Q: What surface of the target does this antibody Fv cover?

A: It covers a mostly helical face of a DUF3052 domain-containing protein from an unclassified Azospirillum, plus neighbouring loops. All structures and effects on binding here are computed estimates, untested by experiment.

Q: These are the starting sequences, numbered sequentially along each chain.

Target: MPDTLPETLLLTPGTRARLIGLPKSLAPLFEPLPPGVHLNESGAEPAGWLMLFAKDRPALDAFATVAVSEVAYDGVLWIAHREDHLPADTVRQAMEPFGFDAVAAAPLTEAWMALRFRPKERVAPEI

Binder: VH: QVQLKESGPGLVAPSQSLSITCTVSGFSLSSYIINWIRQPPGKGLEWLGMILVNGRTFYNSALKSRLSITKDNSKSQVFLKMNSLQTDDTARYYCARLDYTDDYALYLAYWGQGTLVTVSA VL: DIQMTQTTSSLSASLGDRVTISCRASHDIYKNLNWYQQKPDGTLKLLIYYASTLQSGVPSRFSGSGSGTDYSLTISNLEQEDVATYFCQQHSPPTVTFGGGTKLEIK

Each trial is compared with the best design so far, the template. In the first, does heavy R56M do anything to binding?

A: Yes, it is predicted to strengthen it, and becomes the template. In CDR-H2, arginine forms a salt bridge with target E121, hydrogen-bonds to the target F98 backbone and touches target F100. Methionine gives up the polar links and lies against target V68, Y73 and F100, suggesting that this patch prefers a nonpolar partner.

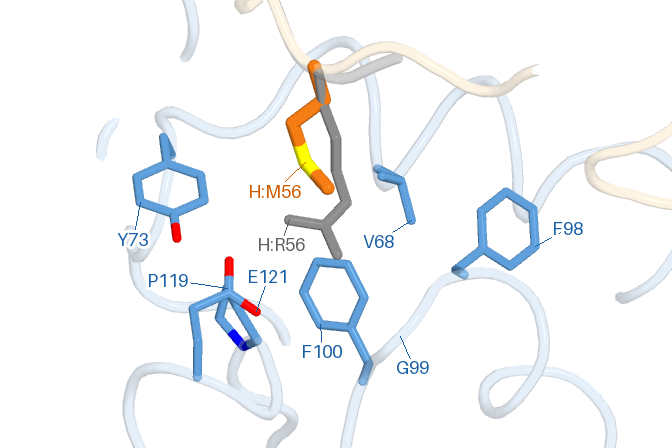
Heavy R56M is shown with the old side chain gray, the new one orange and target residues, including V68, Y73, F100 and E121, blue. Throughout, dashed lines are the polar contacts of just the one model drawn; the discussion ignores those that don't recur across predictions.

Q: How would you characterise the impact of heavy L52H on the bound state?

A: The modelled complex is greatly destabilised, so leucine stays. It rests on target V68 and S69, whereas histidine cannot be placed reliably. A polar ring may suit this spot poorly.

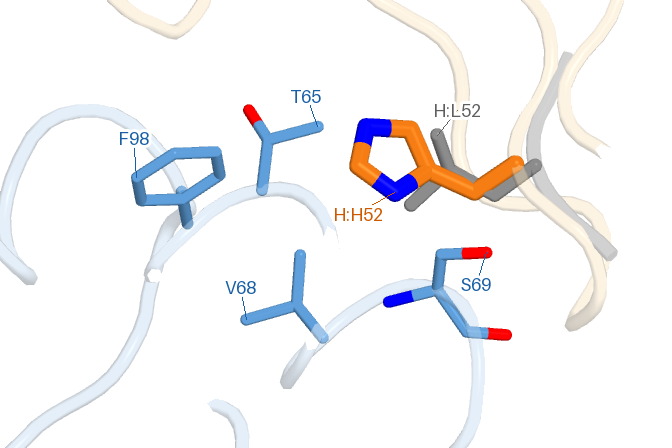
Heavy L52H is shown with target T65, V68, S69 and F98.

Q: Imagine the template with only heavy Y100N changed. How would its affinity compare?

A: Predicted affinity is comparable, and the template stands. This CDR-H3 tyrosine hydrogen-bonds to target R18 and E70 and contacts target F63 and V66. Asparagine keeps only the last contact, so the others seem to add little overall.

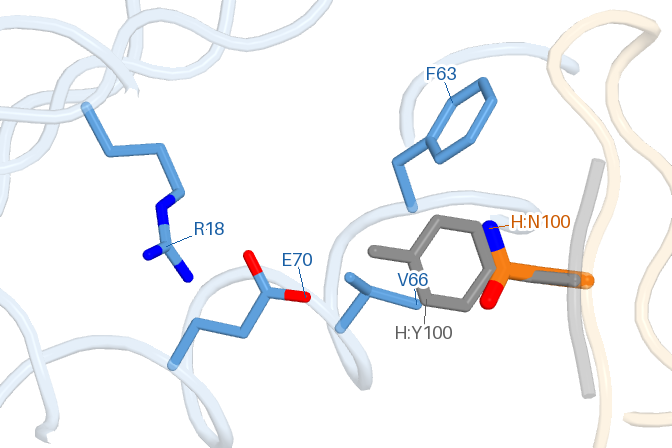
Heavy Y100N is shown with target R18, F63, V66 and E70.

Q: Should I prioritize light Y30F when choosing binders to make?

A: There is no particular reason to: expected binding is about the same, and tyrosine stays. This CDR-L1 ring loses contact with target R57 but still meets target P58, so its hydroxyl appears dispensable.

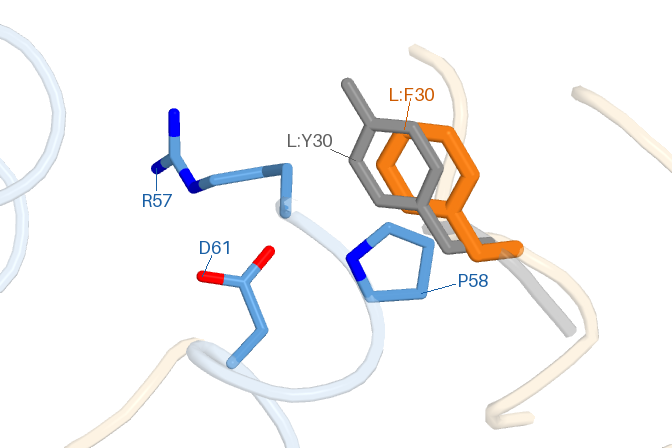
Light Y30F is shown with target R57, P58 and D61.

Q: Do heavy L52F and light N32L together affect binding?

A: Yes, they strengthen predicted binding, and both enter the template. Phenylalanine keeps the contacts with target V68 and S69 and also reaches target T65 and F98. In CDR-L1, asparagine only grazes the target, while leucine settles against target D61 and A62. Better nonpolar coverage may outweigh a few contacts lost elsewhere, but neither substitution can be credited alone.

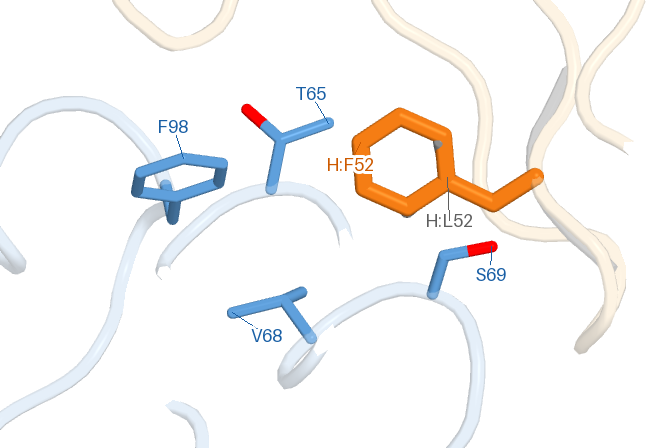
Heavy L52F is shown with target T65, V68, S69 and F98.

Q: What do light L32V and light P94R do to the bound state?

A: They strongly destabilise it in the model, and both are dropped. The shorter valine loses target D61 and only brushes target A62. In CDR-L3, arginine still meets target P97 and F98, but adds charge and removes proline's backbone constraint. Either change could be responsible.

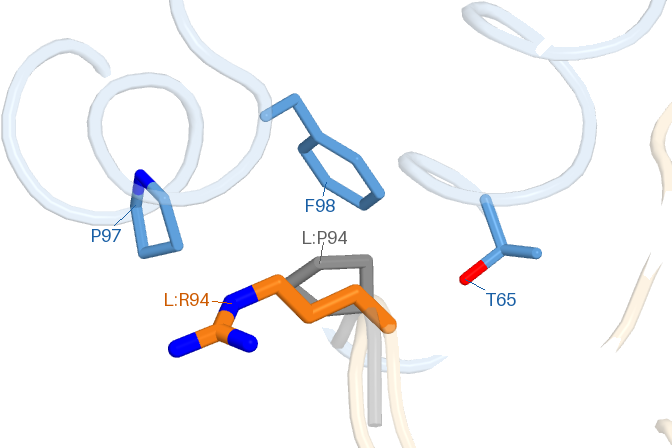
Light P94R is shown with target T65, P97 and F98.

Q: How would a version with heavy V53I and heavy D102S compare in affinity?

A: Computed affinity is roughly unchanged, and neither is kept. Heavy position 53 hydrogen-bonds to target S69 through its backbone, which isoleucine does too. Heavy position 102 only skims target F63 with either side chain.

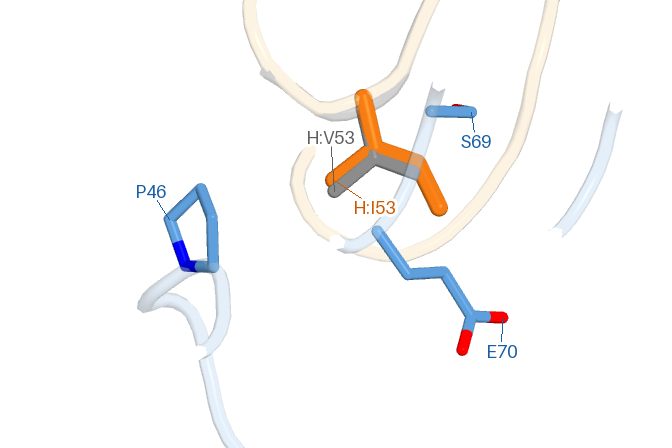
Heavy V53I is shown with target P46, S69 and E70.

Q: Is heavy F52I with light Y50K worth prioritizing?

A: No, predicted binding falls, so the template stands. Isoleucine retains target V68 and S69 but loses target T65 and F98, and nearby heavy N54 loses packing too. In CDR-L2, tyrosine's faint touch on target P58 gives way to a lysine with no lasting contact. The trial does not separate these effects.

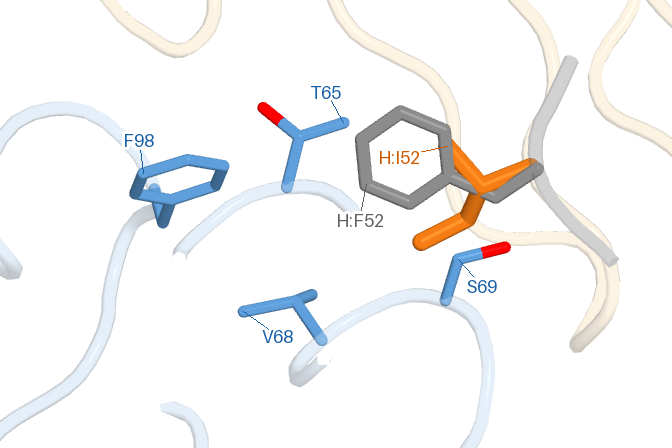
Heavy F52I is shown with target T65, V68, S69 and F98.

Q: Does heavy A105G do anything to binding at all?

A: Yes, it is predicted to strengthen it, and joins the template. Neither residue at this CDR-H3 position contacts the target consistently. Elsewhere, heavy L106 gains target A62 and light Y50 gains target P58, while heavy Y100 loses its bond to target E70 and heavy Y104 leaves target K55. Glycine may let the loop resettle, though the contacts give no clear explanation.

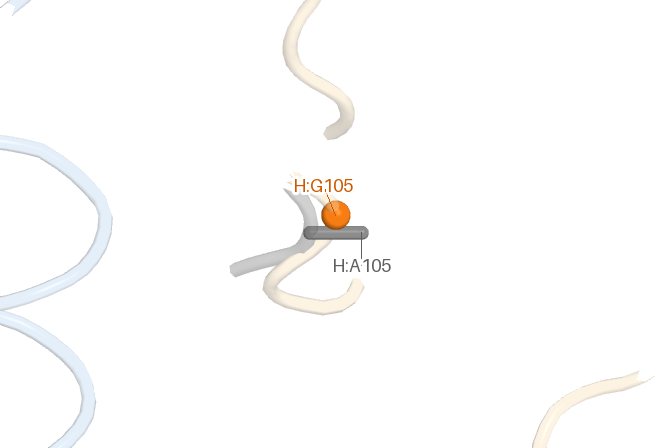
Heavy A105G is shown, with no target residue close enough to draw.

Q: How does heavy F52N affect the bound state?

A: The modelled complex is destabilised, so phenylalanine remains. Asparagine keeps target S69 but loses target T65, V68 and F98. Heavy N54 also loses its packing and its backbone bond with target S69. As with histidine, polarity here seems unwelcome.

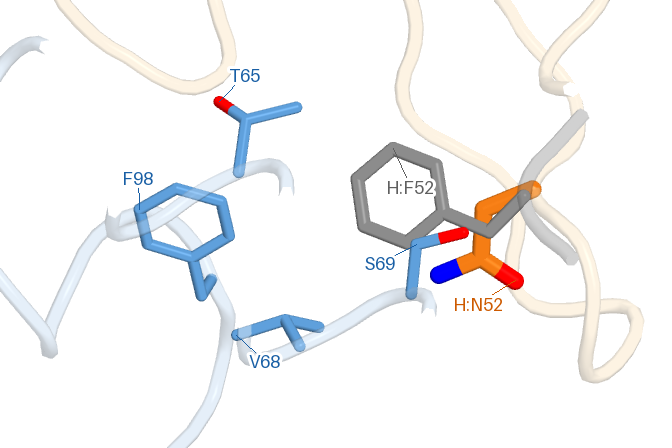
Heavy F52N is shown with target T65, V68, S69 and F98.

Q: Suppose heavy M56R and light L32N restore those starting residues. How does affinity compare?

A: Predicted affinity is lower, and neither is kept. Arginine touches target F100 but loses target V68, without recovering its earlier salt bridge. Asparagine trades packing against target D61 and A62 for a hydrogen bond to target D61. Nonpolar contact seems preferable at one or both sites.

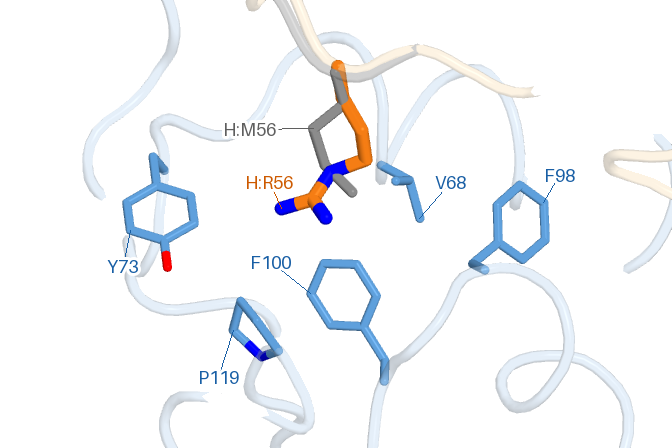
Heavy M56R is shown with target V68, Y73, F98 and F100.

Q: Should I prioritize heavy F52A?

A: Not particularly: expected binding is about the same, and the template stays. Of the ring's partners, alanine keeps only target S69, but heavy M50 now meets target T65 and heavy F58 meets target V68. These neighbours may compensate, so a large ring does not appear essential.

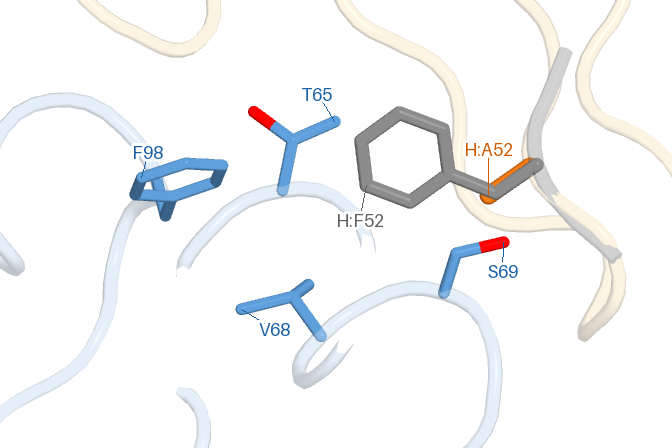
Heavy F52A is shown with target T65, V68, S69 and F98.

Q: Does heavy I34V change binding?

A: Not really; it is predicted to be neutral and is not adopted. Neither side chain at this CDR-H1 position has a persistent target contact.

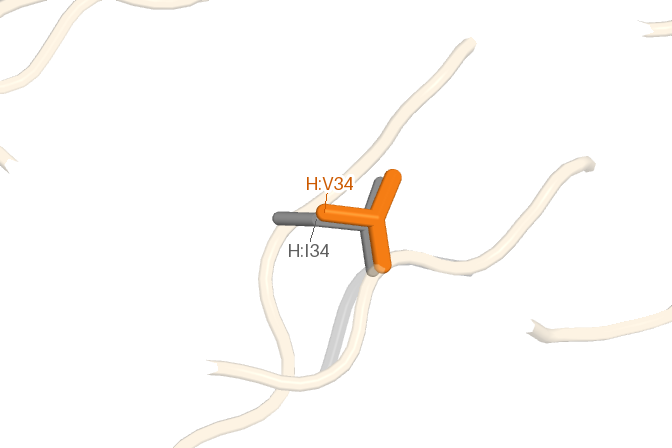
Heavy I34V is shown, with no target residue near enough to draw.

Q: What is the impact of heavy N54G on the bound state?

A: It is destabilised in the prediction, so asparagine stays. This CDR-H2 residue hydrogen-bonds to the backbones of target V68, S69 and V71 and rests against target P46 and S69. Glycine merely grazes target S69. The amide side chain probably anchors the loop by pairing with exposed target backbone.

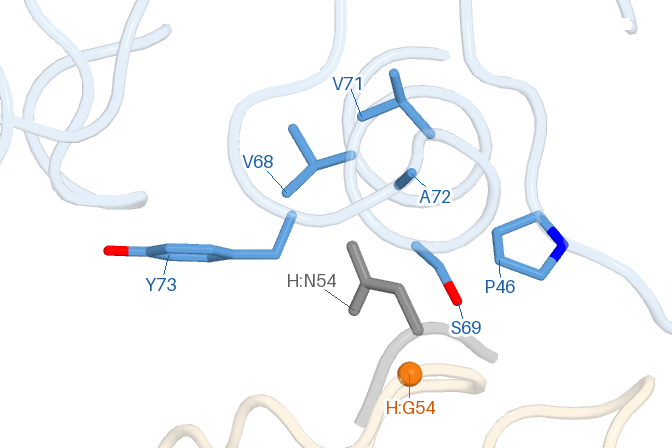
Heavy N54G is shown with target P46, V68, S69 and V71.

Q: Imagine heavy S31D combined with heavy F52G. How would affinity compare?

A: Computed affinity is lower, and both are dropped. In CDR-H1, aspartate preserves serine's hydrogen bond to the target G43 backbone and adds contact with target S42. Glycine surrenders the ring's packing and scarcely reaches target S69. Removing that side chain entirely may be the cost, but the added charge could also matter.

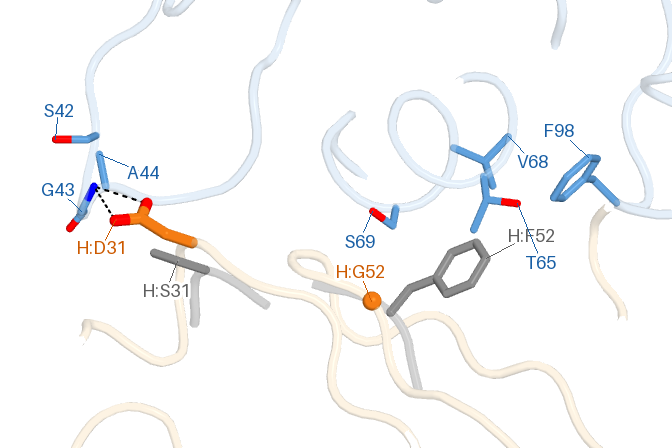
Heavy F52G and heavy S31D are shown with target S42, G43, T65, V68, S69 and F98.

Q: Does heavy S30V deserve priority?

A: Not especially; predicted binding is roughly unchanged, and serine stays. It brushes target G43 and A44 from CDR-H1, and valine sits more firmly against target A44 without evident benefit.

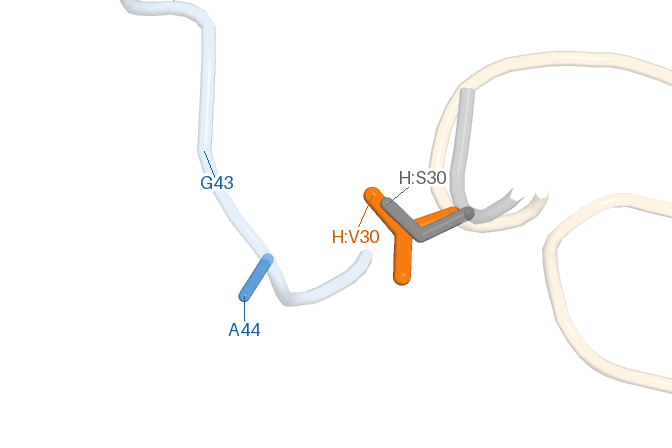
Heavy S30V is shown with target G43 and A44.

Q: Which design comes out best overall?

A: The one carrying heavy L52F, heavy R56M, heavy A105G and light N32L. It is predicted to bind far better than the start, and its interface is modelled with confidence.

Its sequence is: VH: QVQLKESGPGLVAPSQSLSITCTVSGFSLSSYIINWIRQPPGKGLEWLGMIFVNGMTFYNSALKSRLSITKDNSKSQVFLKMNSLQTDDTARYYCARLDYTDDYGLYLAYWGQGTLVTVSA VL: DIQMTQTTSSLSASLGDRVTISCRASHDIYKLLNWYQQKPDGTLKLLIYYASTLQSGVPSRFSGSGSGTDYSLTISNLEQEDVATYFCQQHSPPTVTFGGGTKLEIK

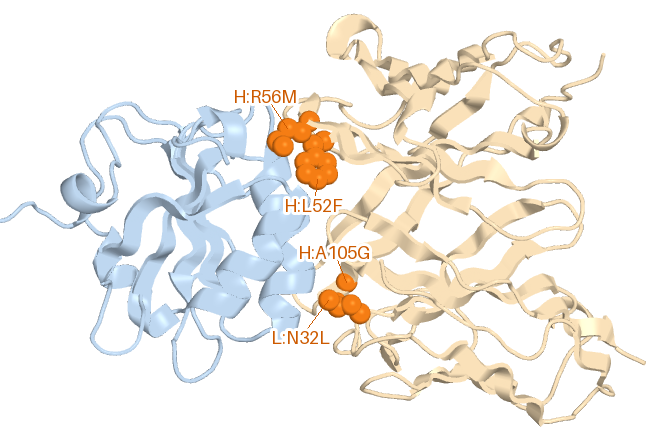
The whole final complex is shown with the target pale blue, the binder pale orange and side chains that differ from the start as orange spheres.

Q: So what does this target want from a binder?

A: The predictions favor a CDR-H2 that combines backbone hydrogen bonds with nonpolar packing. Heavy N54 supplies bonds around target V68 to V71, and methionine at heavy 56 covers target V68 and F100. Heavy 52 suits phenylalanine, although alanine does about as well.

They also favor glycine at heavy 105, possibly for its flexibility. The preferred light chain has L32 against target D61 and A62, and light P94 against target P97 and F98, though that evidence comes only from paired substitutions. The changes tried at heavy 30, 34, 53, 100 and 102 and light 30 make little difference.

The predictions argue against histidine or asparagine at heavy 52, glycine at heavy 54 and arginine at heavy 56. They also disfavor light L32V with light P94R, heavy F52I with light Y50K, and heavy S31D with heavy F52G.